Engineer: This site on an archaeal Roadblock/LAMTOR2 domain-containing protein mixes greasy side chains with acidic ones along a strand and a loop. How can a nanobody cover the grease without stranding the polar groups?

The target sequence is MIEKPLEELSWIEGVREIYVVSQEGFVLFKRGESGEDVAQTLVGYLNNIGLKETELGDLEFGIFDGEKMSSIVVLGKRISLVVFLESEFSLAFTIKKAKEAVQKIESLI

The starting nanobody is QVQLVESGGGSVQAGGSLRLSCAASGTTDNFYAMGWFRQAPGKEREGVAALITVLDETYYADSVKGRFTVSLDNAKNTVYLQMNSLKPEDTALYYCAAVRRGGIFFGGSGAFSYWGQGTQVTVSA

Modelled complex:
């Protein structure tokens, strides 16, 4: 059921791995072999850095740049989506598609 | 080194307009987001408006929606806050802030790591 939004994300050029992580930190779905621990760590970090709702809105996403890869984390209400994207490809496009995917996944669960 | 310098503050009567400027040393391509915050005496600093440069999206506090507009001029490395229909409760010290590239940032609540010195806005009844 949520496999279709994940498959569509995987078609984006430069996307290498995708993880869906629950509020409790469990990996619910994945496309990738090596990034699970990193994905869980990044979601845990964003959920625990103590940022609070401001008048400008809630925490929605984070970007963790590496030399060759960017890690994009999009926070939903019940799940978070982690996408590993090669650094030469568009962050803006991938973030927008990841935000759409989170909304679709949450409508299905 | 990134430095943010605000200008354009001043005194105006209620209903008036002001345009704040924030000049950034370096290029705005090094920022994921830029924003405006304000602090009135005895109150906590609060977010006013933000431009998420990596997504080309803008965010506004409910108290300023429809009255304030944030924009960026890449050629001048300058972010602006156009403030219209000003009210006495808009009186505050206004700060420009930025989220550096390669850091963590969020929609309208990003982790801002660079801050200006502030420019005073005073709105008389």
């Amino acid at each position: 059921m949520i496999e279709k939004p994940l498959e569509e994300l995987s078609w984006i050029e430069g996307v290498r791995e995708i993880y869906v992580v629950s509020q409790e930190g469990f990996v619910l779905f994945k496309r990738g072999e090596s990034g699970e621990d990193v994905a869980q760590t990044l979601v845990g970090y964003l959920n625990n850095i103590g940022l609070k709702e401001t008048e400008l809105g809630d925490l929605e996403f984070g970007i963790f740049d590496g030399e060759k890869m960017s890690s994009i984390v999009v926070l939903g209400k019940r799940i978070s989506l982690v996408v590993f994207l090669e650094s030469e490809f568009s962050l803006a496009f991938t973030i927008k598609k990841a935000k759409e995917a989170v909304q679709k996944i949450e409508s299905l669960i | 080194q990134v430095q943010l310098v605000e200008s354009g503050g001043g005194s105006v009567q209620a209903g008036g307009s002001l345009r704040l400027s924030c000049a950034a040393s370096g290029t705005t391509d090094n920022f994921y987001a830029m924003g405006w915050f304000r602090q009135a005496p005895g109150k906590e600093r609060e977010g006013v408006a933000a431009l998420i440069t990596v997504l080309d999206e803008t965010y506004y506090a409910d108290s300023v929606k429809g009255r304030f507009t944030v924009s960026l001029d890449n050629a001048k490395n300058t972010v602006y806050l156009q403030m219209n229909s000003l009210k006495p409760e808009d009186t505050a010290l206004y700060y420009c802030a930025a989220v550096r590239r390669g850091g963590i940032f969020f929609g309208g609540s990003g982790a801002f790591s660079y801050w200006g010195q502030g420019t005073q806005v005073t709105v008389s009844a």

Analyst: All structures and outcomes here are computed, not measured. Numbering is sequential along each chain, with no antibody scheme. Initially, the binder's CDR3 lays Ile104, Phe105 and Phe106 against hydrophobic target residues, including Phe64, Phe61 and Leu46. In CDR2, Leu55 meets target Phe61, Ala92 and Ile95, while Glu57 pairs with target Lys99.

Engineer: What comes of changing the binder's valine 54 to isoleucine and glycine 107 to threonine?

Analyst: The design is a better predicted binder, and both swaps carry forward. Gly107 only grazed target Glu60, whereas Thr107 hydrogen bonds to the backbone of Asp58, Glu60 and Phe61 and rests against Phe61. Binder Gly103 also gains a backbone bond to target Asp65. Ile54 gives up valine's contact with target Leu91 for glancing ones nearby. Threonine looks the likelier contributor, but neither swap is isolated.

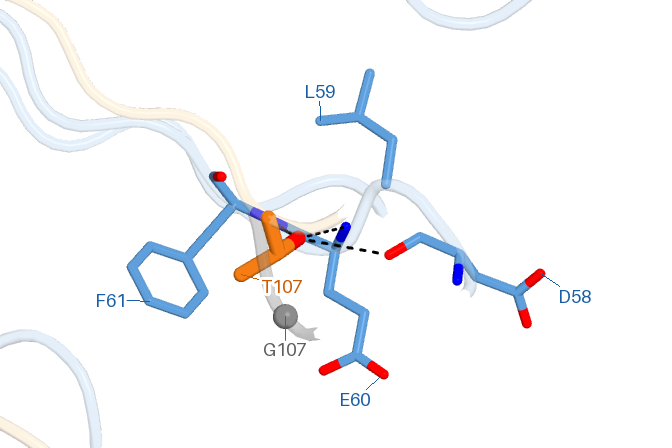
Glycine 107 to threonine beside target Asp58, Glu60 and Phe61, with the old side chain gray, the new one orange and target residues blue. Only one of the repeated predictions is pictured each time, with dashes for its possible hydrogen bonds; the discussion ignores those that don't recur across predictions.

Engineer: And phenylalanine 106 to tyrosine?

Analyst: It outperforms in silico and becomes the best design so far. Tyrosine keeps the ring's contacts with target Leu46 and Leu59 and adds Ile49. Fuller coverage of this hydrophobic patch may help, though phenylalanine reached Ile49 in the starting design, so the contacts explain little.

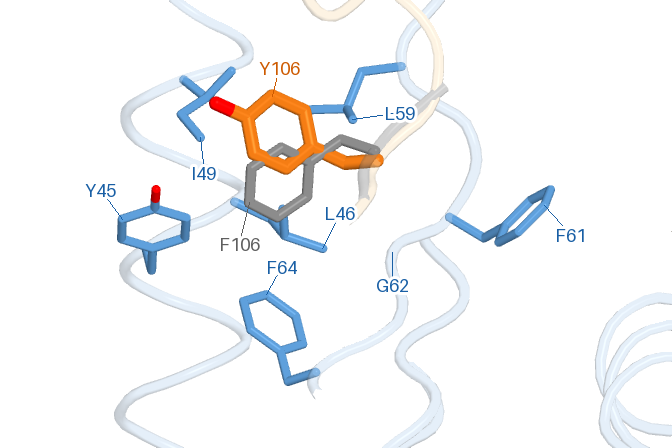
Phenylalanine 106 to tyrosine near target Leu46, Ile49 and Leu59.

Engineer: How about leucine 55 to isoleucine with glycine 110 to alanine?

Analyst: That pair is predicted to bind worse, so it is dropped. Ile55 still meets target Phe61 and Ile95 but trades Ala92 for Lys96. Neither residue at binder position 110 makes steady contact. Leucine's shape may suit this spot better, although alanine could also restrict the loop.

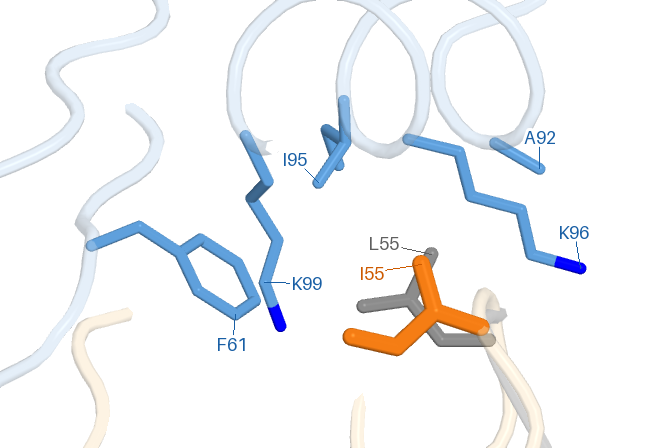
Leucine 55 to isoleucine among target Phe61, Ala92, Ile95 and Lys96.

Engineer: What does threonine 107 to tryptophan do?

Analyst: It makes a far poorer predicted binder. The hydrogen bonds to the target backbone at Asp58, Glu60 and Phe61 vanish, and the indole lies against Leu56 instead. A bulky ring apparently cannot replace a small hydroxyl tucked against the main chain.

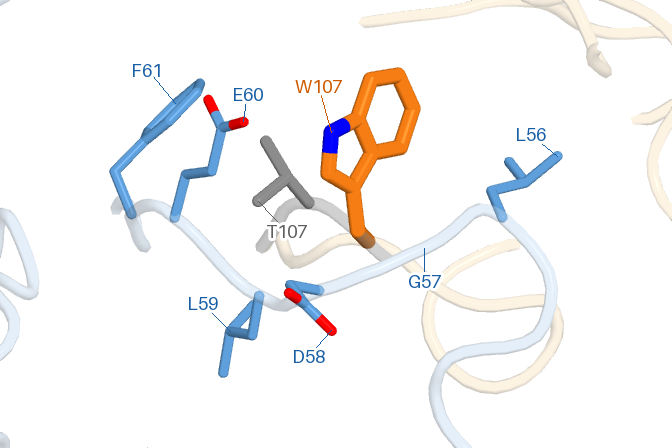
Threonine 107 to tryptophan beside target Leu56, Asp58, Glu60 and Phe61.

Engineer: Suppose we change tyrosine 32 to valine and tyrosine 106 to tryptophan.

Analyst: The result underperforms badly in silico. In CDR1, Tyr32 covered target Ile63 and Leu91 and hydrogen bonded to Asp65; valine merely brushes Ile63. Trp106 keeps target Leu59 but exchanges Leu46 and Ile49 for Leu51, and binder Thr107 loses a bond to the Phe61 backbone. Either swap could be responsible.

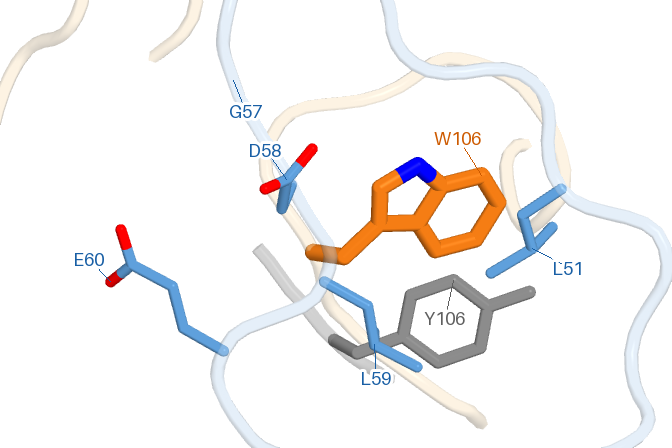
Tyrosine 106 to tryptophan near target Leu51 and Leu59, with the old binder laid onto the new pose.

Engineer: What about glycine 102 to lysine plus phenylalanine 105 to tryptophan?

Analyst: Together they are computed to be unfavorable. Gly102's backbone bonded to target Asp65, while lysine only skims Asp65 and Glu67. Trp105 retains Phe61 and the backbone bond to target Ile63, but no longer nestles against Ile63. A new salt bridge from binder Arg101 to Asp65 seemingly does not compensate.

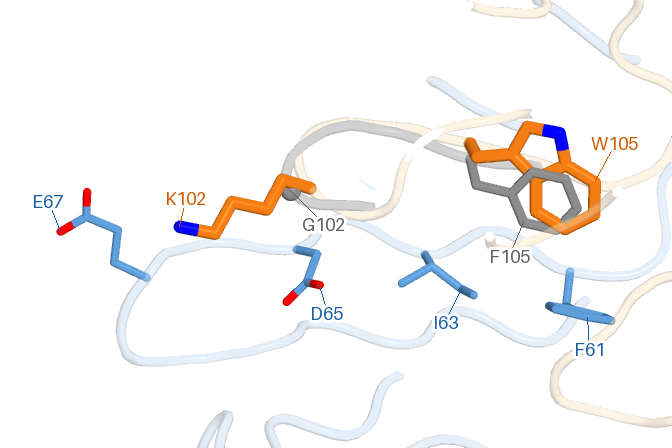
Phenylalanine 105 to tryptophan and glycine 102 to lysine near target Phe61, Ile63, Asp65 and Glu67.

Engineer: And if glycine 103 to threonine accompanies tyrosine 106 to threonine?

Analyst: That design is predicted to bind much worse. Thr103 loses glycine's backbone bond to target Asp65. Thr106 keeps only target Leu59, leaving Leu46 and Ile49, and binder Tyr59 and Thr107 lose bonds to target Glu60 and Asp58, respectively. Both backbone pairing and hydrophobic cover suffer, so the cost may be shared.

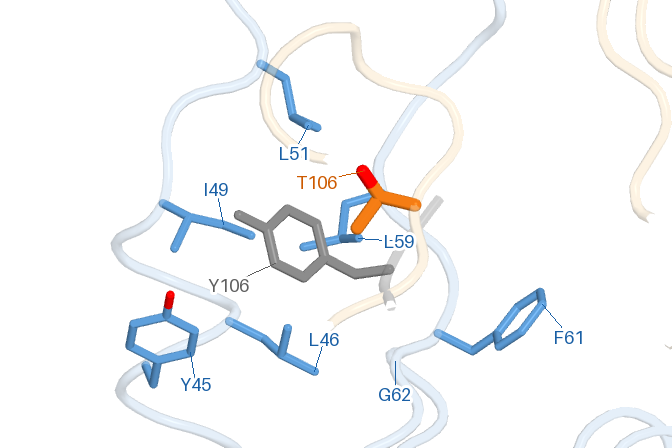
Tyrosine 106 to threonine near target Leu46, Ile49 and Leu59.

Engineer: How do tyrosine 59 to phenylalanine and tyrosine 106 to phenylalanine fare?

Analyst: They give a poorer predicted binder. Without its hydroxyl, binder residue 59 loses the hydrogen bond to target Glu60 and lies against Leu56 and Gly57. Phe106 touches the same residues as tyrosine, but this reverses a swap computed to be favorable, so the lost bond need not be the cause.

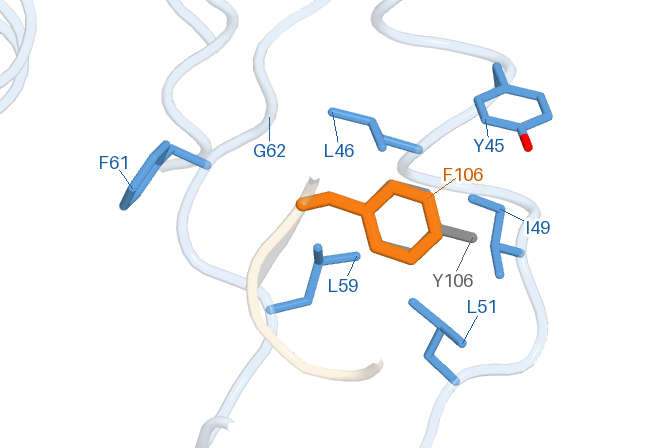
Tyrosine 106 to phenylalanine near target Leu46, Ile49 and Leu59.

Engineer: What happens with glutamate 57 to leucine and glycine 108 to methionine?

Analyst: Predicted binding is far worse, and the binder's placement becomes too uncertain to read new contacts. Glu57 formed a salt bridge with target Lys99, which leucine cannot do. Gly108 paired with the backbone of target Leu56, where a long side chain might crowd the loop. Both explanations remain guesses.

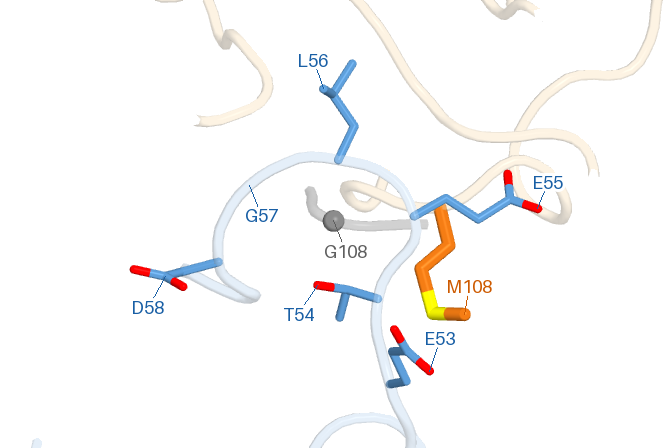
Glycine 108 to methionine near target Glu55, Leu56 and Gly57, with the variant laid onto the earlier design's pose.

Engineer: And glycine 103 to serine alone?

Analyst: It underperforms in silico. Like threonine, serine loses the backbone bond to target Asp65 and makes only faint contact with Ile63. Since this swap stands alone, it suggests that the bond matters.

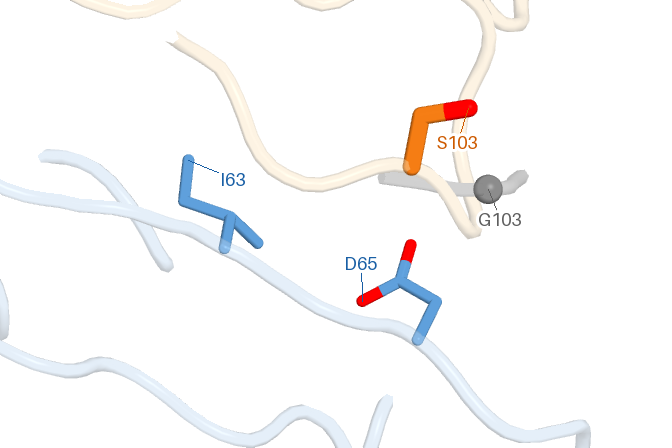
Glycine 103 to serine beside target Ile63 and Asp65.

Engineer: What of isoleucine 104 to serine with tyrosine 106 to phenylalanine?

Analyst: This combination is predicted to bind worse. Ser104 still touches target Phe64, and Phe106 keeps Leu46, Ile49 and Leu59, so the contacts do not explain it. Serine offers Phe64 less nonpolar surface, but the return to phenylalanine could also account for the decline.

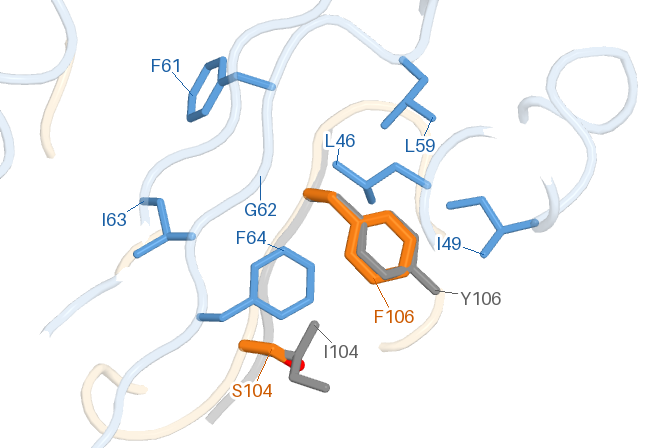
Tyrosine 106 to phenylalanine and isoleucine 104 to serine near target Leu46, Ile49, Leu59 and Phe64.

Engineer: How does isoleucine 54 to phenylalanine do alongside threonine 107 to asparagine?

Analyst: The pair is computed to be strongly unfavorable. Phe54 sits more firmly on target Ile63, Ala92 and Ile95, but binder Leu55 loses Phe61. Asn107 bonds to the target backbone at Gly57 and Asp58, abandoning Glu60 and Phe61. Polarity alone seems insufficient at 107, though the new ring may also disturb the fit.

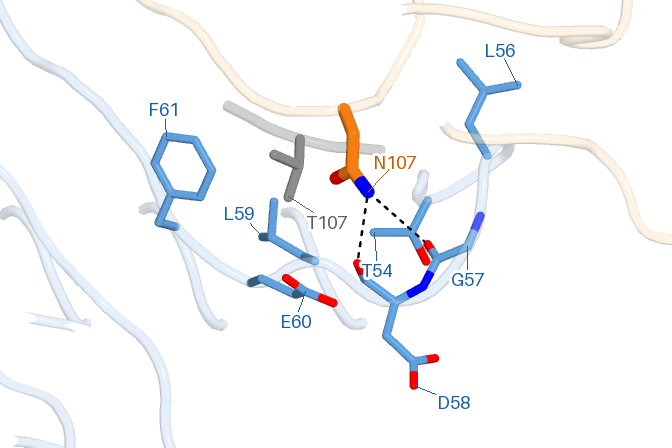
Threonine 107 to asparagine beside target Gly57, Asp58, Glu60 and Phe61.

Engineer: What is the effect of tyrosine 32 to arginine?

Analyst: It yields a poorer predicted binder. Arginine forms salt bridges with target Asp65 and Glu88 but surrenders the ring's contacts with Ile63 and Leu91. Elsewhere, binder Tyr106 loses target Leu46, and Thr107 loses its bond to Asp58. Matching the charge apparently does not repay the lost fit.

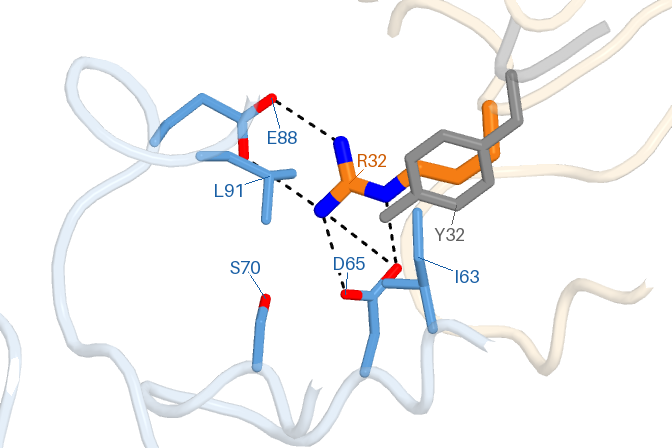
Tyrosine 32 to arginine among target Ile63, Asp65, Glu88 and Leu91.

Engineer: And isoleucine 104 to methionine with tyrosine 106 to valine?

Analyst: This design outperforms in silico and is now the best design so far. Met104 keeps target Phe64 and also reaches Tyr45, plausibly because it is longer and more flexible. Val106 lets go of target Leu59 but holds Leu46 and Ile49, which the similarly sized, more polar threonine did not. A ring is therefore dispensable here, although the credit cannot be divided.

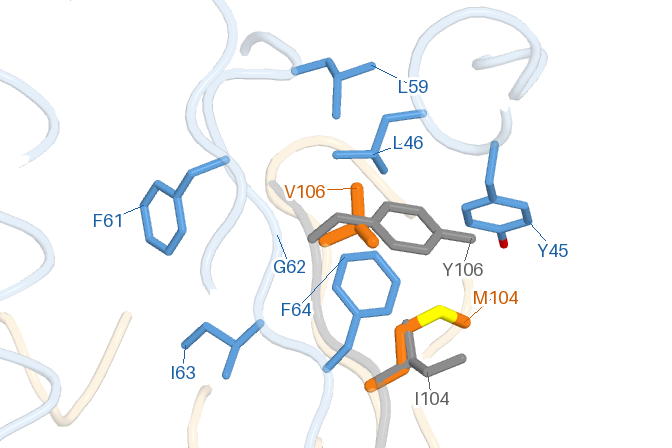
Tyrosine 106 to valine and isoleucine 104 to methionine near target Tyr45, Leu46, Leu59 and Phe64.

Engineer: What follows from threonine 107 to arginine and glycine 110 to leucine?

Analyst: The design is predicted to bind far worse. Arg107 gains a salt bridge with target Glu60 but forfeits threonine's bonds to the target backbone. Leu110 only grazes target Ile49, and binder Gly103 loses its bonds to Asp65. The strand pairing seems to loosen, through either swap or both.

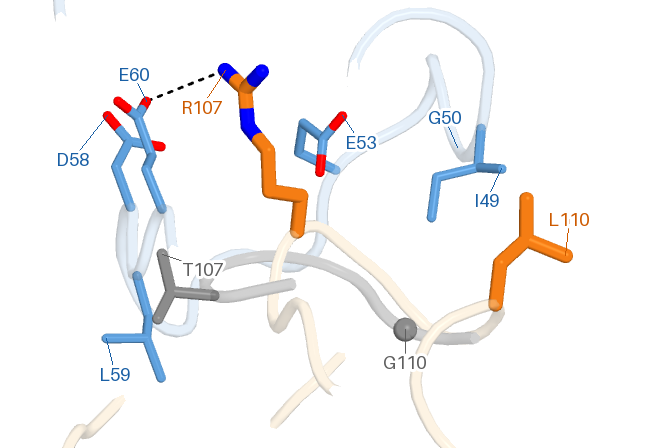
Threonine 107 to arginine and glycine 110 to leucine near target Ile49, Asp58 and Glu60, with the old binder laid onto the new pose.

Engineer: How about glycine 103 to tyrosine with threonine 107 to serine?

Analyst: It is a better predicted binder, and both swaps stay. Tyr103 preserves the backbone bonds to target Asp65, so this position does not require glycine. Ser107 retains threonine's bonds to the backbone of Asp58, Glu60 and Phe61. Binder Tyr59 loses its bond to Glu60, suggesting that one is expendable. The contacts do not reveal why the design improves.

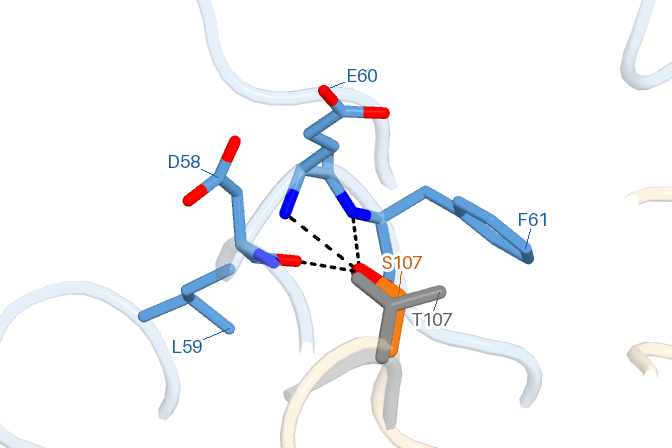
Threonine 107 to serine beside target Asp58, Glu60 and Phe61.

Engineer: Which design is best overall?

Analyst: That last one, which is predicted to bind far better than the start, with a confidently modelled interface. It carries Ile54, Tyr103, Met104, Val106 and Ser107.

Its sequence is QVQLVESGGGSVQAGGSLRLSCAASGTTDNFYAMGWFRQAPGKEREGVAALITILDETYYADSVKGRFTVSLDNAKNTVYLQMNSLKPEDTALYYCAAVRRGYMFVSGSGAFSYWGQGTQVTVSA

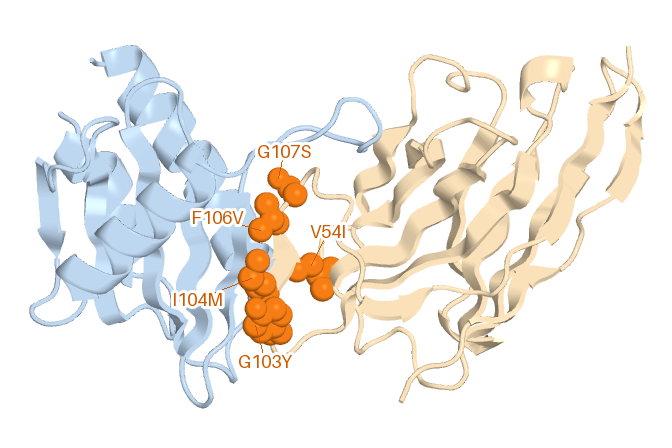
The whole final complex, with the target pale blue, the binder pale orange and side chains that differ from the start as orange spheres.

Engineer: So what does this target want from a binder?

Analyst: The predictions favor a CDR3 that pairs its backbone with the target strand at Phe61, Ile63 and Asp65. Binder position 107 suits a small hydroxyl residue, serine or threonine, and 103 suits one that preserves the Asp65 bond, as glycine and tyrosine do. Around that pairing they favor hydrophobic cover: Met104 on target Tyr45 and Phe64, Phe105 on Phe61, and valine or tyrosine at 106 on Leu46.

They also favor keeping binder Tyr32, Leu55, Glu57, Gly102 and Gly108, though only Tyr32 is changed in isolation. They disfavor tryptophan, arginine or asparagine at 107, serine or threonine at 103, and salt bridges gained at the expense of backbone bonds or close hydrophobic contact.